# Designing a minibinder for a putative gamma-glutamylcyclotransferase

The target is a putative gamma-glutamylcyclotransferase from Massarinaceae.

Target sequence: MASTRPRPRIHQEDLRLYSLALNNKWTKQEIYRNISSETPFFVYDSLLLPWVLATVLDPNRTTQGFEEAARHATRATLHKHFRVVISLDQTPTVVKSKSEATVDGMLVGGLTAEMAARIDGYTRSGQLRKELEEVEIETSQGEKIYVAAYVYVWKASTKLLEAKDWSPLEYMRIAADHNNSRSMDSS

Starting binder: MPENLFERSEPLTRVIDAFKRFRKAIIAGDIPGALAAYRDLQRHLGKLDDDDHAEITAQMKVTLERLLA

Predicted structure:
Amino acid sequence: MASTRPRPRIHQEDLRLYSLALNNKWTKQEIYRNISSETPFFVYDSLLLPWVLATVLDPNRTTQGFEEAARHATRATLHKHFRVVISLDQTPTVVKSKSEATVDGMLVGGLTAEMAARIDGYTRSGQLRKELEEVEIETSQGEKIYVAAYVYVWKASTKLLEAKDWSPLEYMRIAADHNNSRSMDSS
Amino acid sequence: MPENLFERSEPLTRVIDAFKRFRKAIIAGDIPGALAAYRDLQRHLGKLDDDDHAEITAQMKVTLERLLA
Repeated sequence: MASTRPRPRIHQEDLRLYSLALNNKWTKQEIYRNISSETPFFVYDSLLLPWVLATVLDPNRTTQGFEEAARHATRATLHKHFRVVISLDQTPTVVKSKSEATVDGMLVGGLTAEMAARIDGYTRSGQLRKELEEVEIETSQGEKIYVAAYVYVWKASTKLLEAKDWSPLEYMRIAADHNNSRSMDSS
Repeated sequence: MPENLFERSEPLTRVIDAFKRFRKAIIAGDIPGALAAYRDLQRHLGKLDDDDHAEITAQMKVTLERLLA
């Protein structure tokens, strides 16, 4: 039998918060509001997680702000791209593809100019190009629509990348394991 | 996904592998391991062509800045 070594447990509050973002569906009116002032971002990395997003959007935010950050996000699909990892640190990025491939991520909208600038400052690097792409979302009524969003796409040498999957669940497991090894057990 | 996406020369592969060991050792507080990995890293960096050297050096800089923040 293949190994069944227990995987590290994800903190329940982290799962609850991530589920809020995954299940957040915008009405058509909310879509209009959330894309009209600042162009939204499509995110595919740790920004998928409400507490990471909240900290970037407003560093003075309390933990109640984590639920508010989840309302800024809705599940989205980026077509004609694939998610890979950067070999040196195993963090995710996306590469444009000529074939049909998809990236599951989040559309982050309802942004002020300051919030948009903070996402830019958090994400930009010399190895990424900011692109405007159409991303697919599902409305609260189940309709699939396309929205223009900024996406940071890999522009450096692909020799630095690995075709390895990355997921927010695995990110949360690693984070939980790190916290447990750092702190005393609290039964 | 293009197969040539991940094609690497032998020296570049060894640089990447050495850097991974270096980063893992730093995170773990393993100073002897970090020094050994650093020596391997420097040895293989010297074998890279100019384009590969520039590319990997830029990415190592970004990665180290994030690690030490």

All structures and binding effects here come from a prediction model, not from laboratory measurement.

## R8M and I16V

Problem: How does the binder fare with R8M in its N-terminal loop and I16V in helix 1?

Solution: Predicted affinity is far lower. The model cannot place the variant reliably. In the template (the best design so far), R8 hydrogen-bonds to target S87 and the backbone of K159 and L161, while I16 touches L88. Methionine cannot reproduce those bonds, but either replacement could contribute.

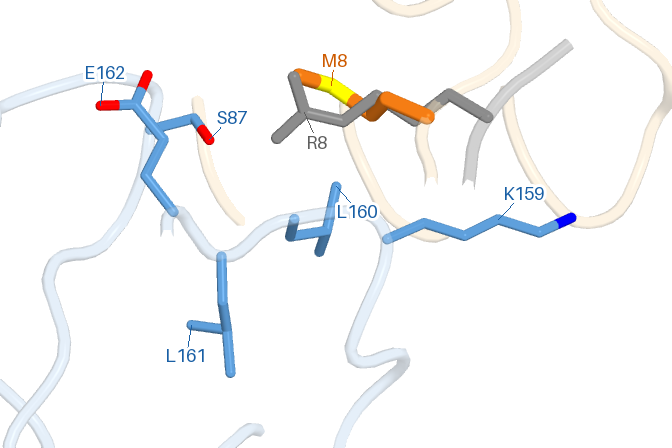
R8M near target S87, K159 and L161, with the old side chain gray, the new one orange and target residues blue. Here and below, any dashes link polar atoms that lie close in one sampled model; the text follows the consensus of the predictions, so the two can differ.

## P2N and A69S

Problem: What do P2N and A69S, at opposite ends of the binder, change?

Solution: The pair comes out ahead in the prediction and enters the template. P2 grazes target F82, but neither new residue holds a lasting contact, so the interface does not explain the gain.

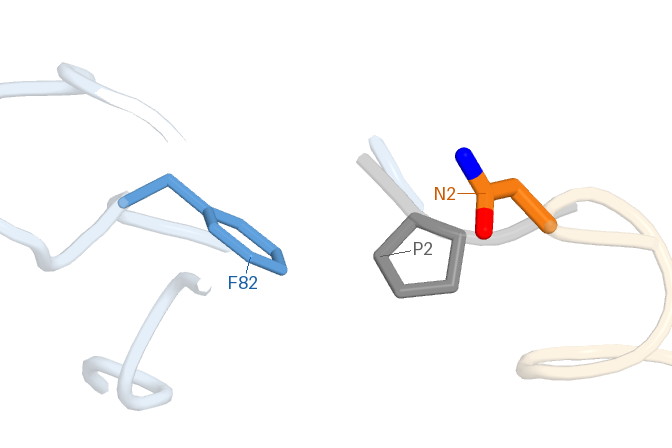
P2N beside target F82.

## K20E and M60L

Problem: What follows from K20E in helix 1 and M60L in helix 3?

Solution: The calculation strongly disfavors them and finds no dependable binding arrangement. K20 forms a salt bridge with target E162, which glutamate would probably repel. M60 also loses its original fit against target L88, so the causes cannot be separated.

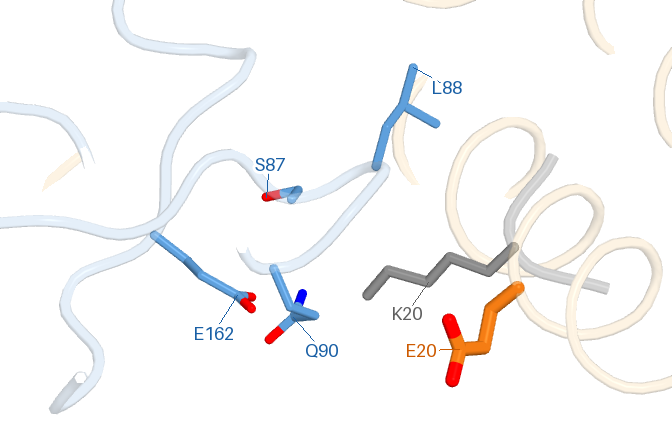
K20E near target S87 and E162.

## F6M

Problem: How does F6M in the binder's loop compare?

Solution: It gives a predicted gain and is kept. F6 rests against target T158, L161 and A163; M6 instead touches K159 and hydrogen-bonds through its backbone to T158. Binder N4 now reaches target F82, and L5 reaches L161 and E162. The flexible methionine may let the whole loop settle better.

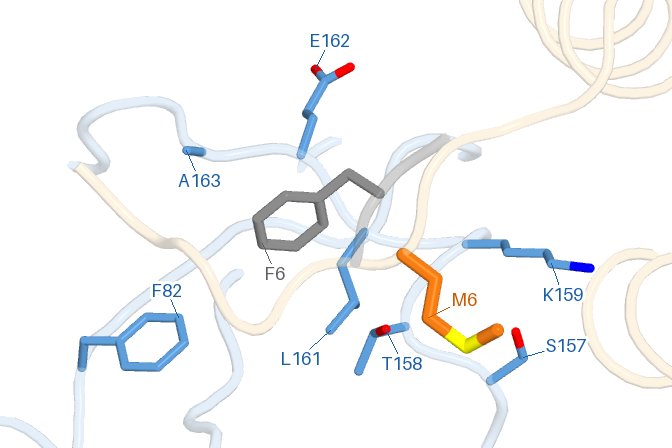
F6M among target T158, K159, L161 and A163.

## L5D and R8Q

Problem: What do the loop replacements L5D and R8Q do?

Solution: They bring a large predicted loss. D5 forms a backbone hydrogen bond to target T158 but gives up leucine's packing against T158 and L161 through A163. Q8 keeps arginine's bonds to S87 and K159, yet misses L161. Binder M6 also loses its hydrogen bond, suggesting that the loop's contacts are interdependent.

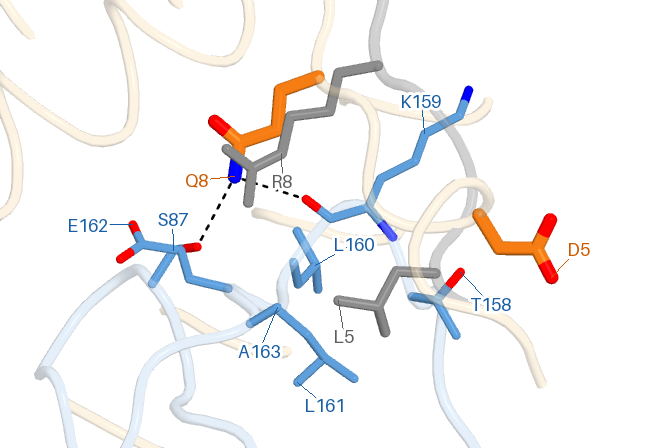
L5D and R8Q near target S87, T158 and L161.

## M60W

Problem: What is the effect of M60W in helix 3?

Solution: The variant falls far behind in the prediction. M60 sits against target L88, which W60 only skims. Binder Q59 gains a hydrogen bond to target Q127, but both it and I56 lose L160. The bulky ring probably unseats the helix.

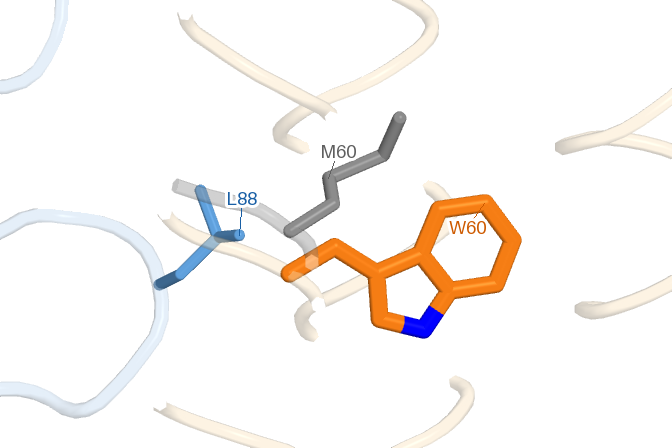
M60W beside target L88.

## R8M

Problem: What does the loop replacement R8M do alone?

Solution: It is computed to be highly unfavorable. Arginine's hydrogen bonds to target S87, K159 and L161 give way to an uncertain placement of the binder. This replacement therefore suffices for a large predicted loss without I16V.

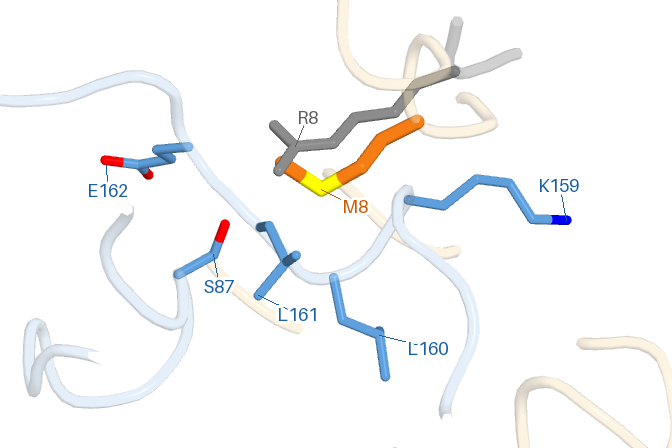
R8M near target S87, K159 and L161.

## L5I and R8E

Problem: How does the loop respond to L5I and R8E?

Solution: Predicted affinity is much lower. The binder shifts, and both positions let go of the target stretch from T158 to A163. Glutamate cannot donate arginine's hydrogen bonds, a plausible cause, though isoleucine's share is unknown.

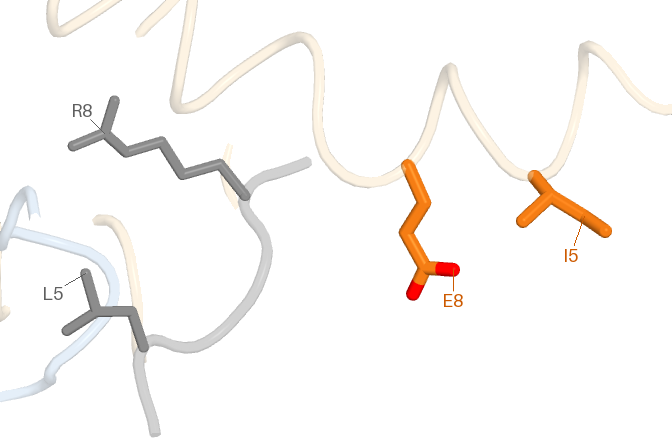
L5I and R8E, with the old binder laid onto the new pose and no target residue close enough to draw.

## N2Y

Problem: What does N2Y do near the binder's N-terminus?

Solution: Predicted affinity is about the same, and N2 stays. In the current template N2 touches target F82; tyrosine adds V84 and A163. Extra contact at this probably mobile end brings no evident benefit.

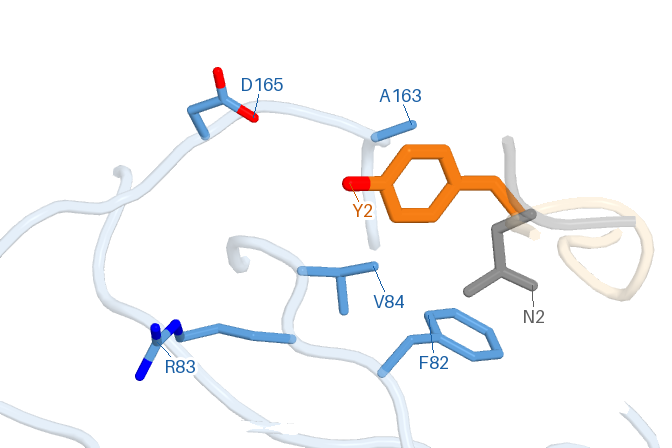
N2Y near target F82, V84 and A163.

## M6L and R8F

Problem: What happens with M6L and R8F in the loop?

Solution: The calculation heavily disfavors the pair. No credible complex emerges to preserve M6's bond to target T158 or R8's polar network. Phenylalanine has no side-chain donor, which could explain the result, so leucine cannot be judged separately.

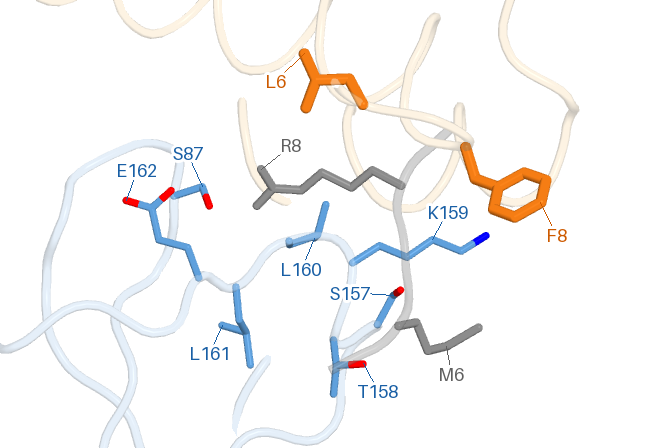
M6L and R8F near target S87, T158 and K159, with the variant laid onto the earlier design's pose.

## D52A

Problem: How does D52A in helix 3 fare?

Solution: The predicted loss is large. Alanine removes the salt bridge to target K159, and binder E55 loses its hydrogen bond to the target's S157 backbone. The charge pair appears to anchor this end of the helix.

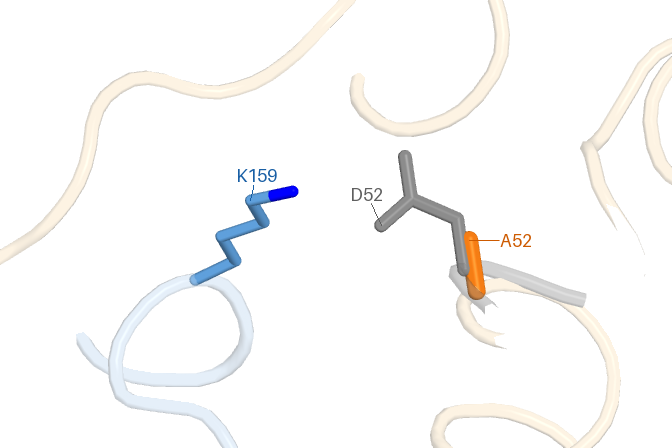
D52A beside target K159.

## R8D

Problem: What comes of R8D in the loop?

Solution: It comes out far behind in the prediction. Short, acidic D8 keeps none of arginine's contacts, and binder L5 slips off target T158 and L161. Like the other variants here, it suggests that the site needs arginine's reach and hydrogen-bond donors.

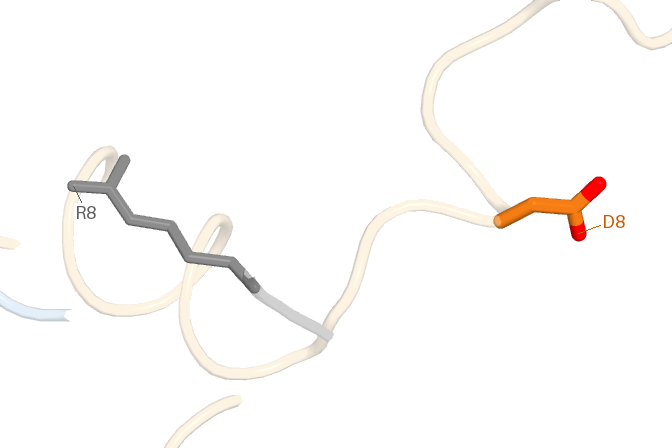
R8D, with the old binder laid onto the new pose and no target residue close enough to draw.

## Q59L

Problem: How does Q59L in helix 3 compare?

Solution: Predicted affinity is higher, and L59 joins the template. Leucine retains glutamine's contacts with target I86, L88, W154 and L160 and adds Q127, although binder K20 loses touch with S87. This largely hydrophobic patch probably suits a similarly sized nonpolar side chain better than an amide.

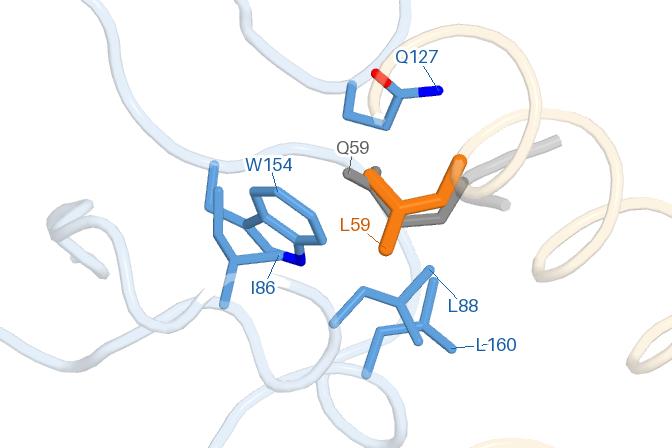
Q59L among target I86, L88, Q127, W154 and L160.

## L5F and A58W

Problem: What do L5F in the loop and A58W in helix 3 bring?

Solution: The pair is computed to be unfavorable. F5 adds target F82 and V84 to leucine's contacts, while W58, like alanine, only brushes the surface around Q127. Binder I56 loses target L160, and contact with S87 passes from binder I16 to K20. The added bulk may disturb the fit, but neither replacement is tested alone.

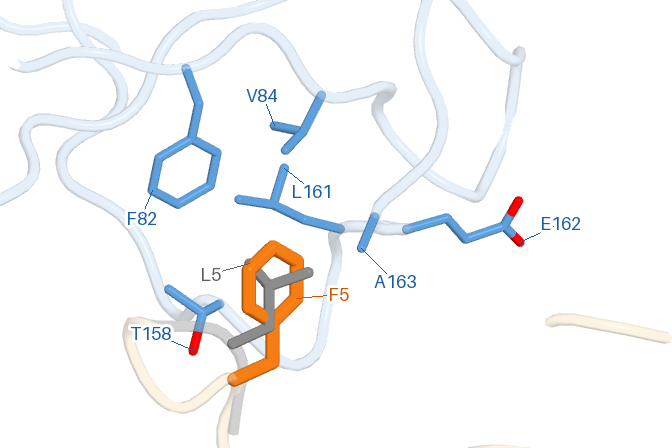
L5F near target F82, V84 and L161.

## E3T

Problem: What is the effect of E3T in the loop?

Solution: The prediction is essentially unchanged, so E3 remains. Threonine keeps the contact with target F82 but drops the hydrogen bond to S97, which seems dispensable.

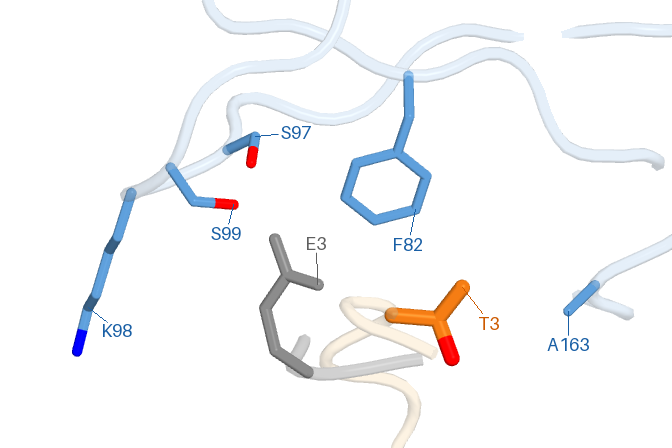
E3T near target F82 and S97.

## I56F and L59Y

Problem: How does helix 3 respond to I56F and L59Y?

Solution: Predicted affinity is far lower. The binder moves, and both positions leave target L88 and L160. F56 merely grazes target T55, Y59 finds no stable partner, and binder M60 loses L88 too. The rings together are probably too large for this patch.

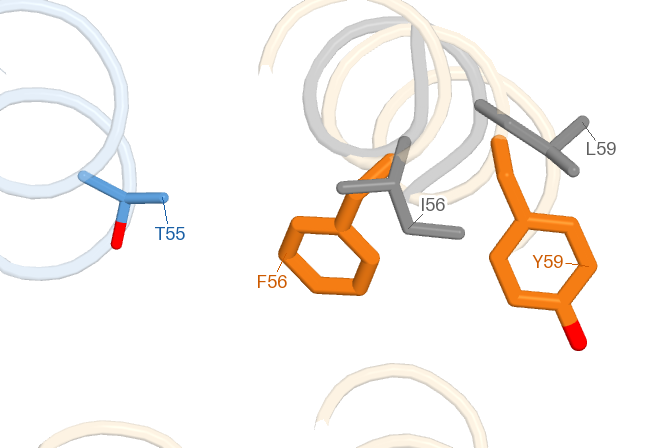
I56F and L59Y with target T55, the old binder laid onto the new pose.

## R23N

Problem: What does R23N in helix 1 change?

Solution: It is strongly disfavored by the calculation. R23 lies against target D89, whereas the shorter asparagine makes no lasting contact. Arginine's length, and perhaps its positive charge beside the aspartate, seem to matter.

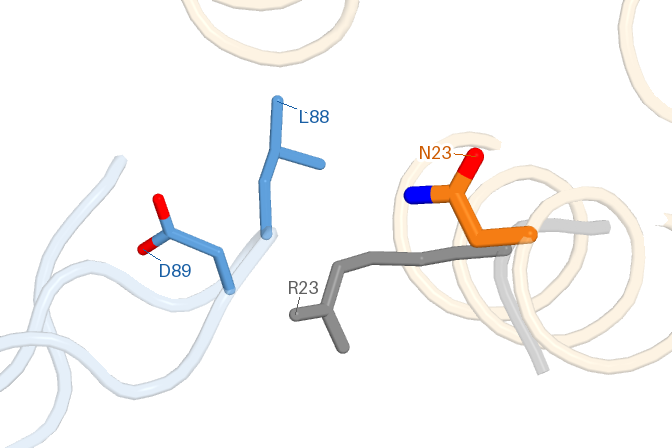
R23N near target L88 and D89.

## E3Q

Problem: How does E3Q in the loop fare?

Solution: It draws level in the prediction, leaving the template as it is. Glutamine preserves both the contact with target F82 and the hydrogen bond to S97, so the negative charge appears unnecessary.

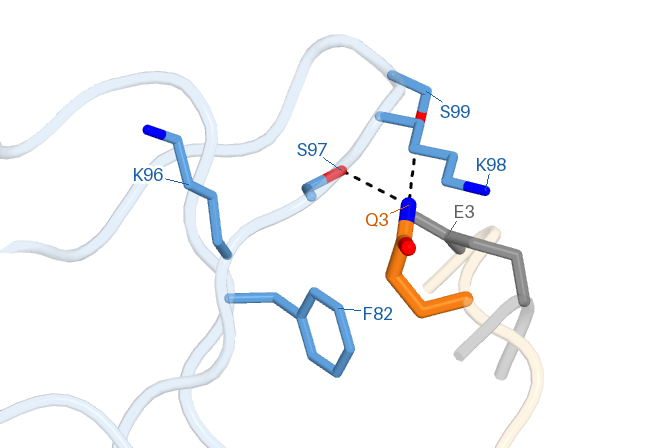
E3Q near target F82 and S97.

## What this target wants

The best design carries P2N, F6M, Q59L and A69S. It comes out far ahead of the start in the prediction, with a confidently modelled interface.

Final binder: MNENLMERSEPLTRVIDAFKRFRKAIIAGDIPGALAAYRDLQRHLGKLDDDDHAEITALMKVTLERLLS

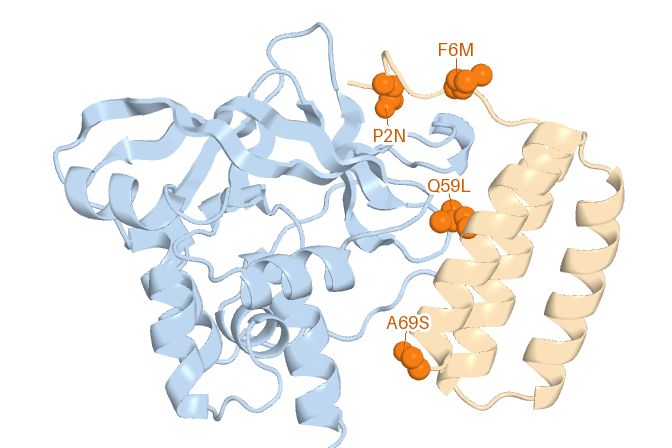
The final complex, with the target pale blue, the binder pale orange and side chains that differ from the start as orange spheres.

The predictions favor arginine at binder position 8, hydrogen-bonding to target S87 and the K159 and L161 backbone; every variant that replaces it fares far worse. Nearby, they favor methionine over phenylalanine at position 6. Leucine at 5 supports the same loop, though its replacements are only tested in pairs.

Around target L88 and L160, they favor moderately sized hydrophobic side chains: I56, L59 and M60, with I16 and F19 also meeting L88. Charged binder residues complete the interface, with D52 at target K159, R23 at D89 and, on weaker evidence, K20 at E162.

The calculations argue against removing those charges or crowding helix 3 with aromatic rings. Binder positions 2 and 3 tolerate the replacements tried, and more contacts alone do not guarantee higher predicted affinity.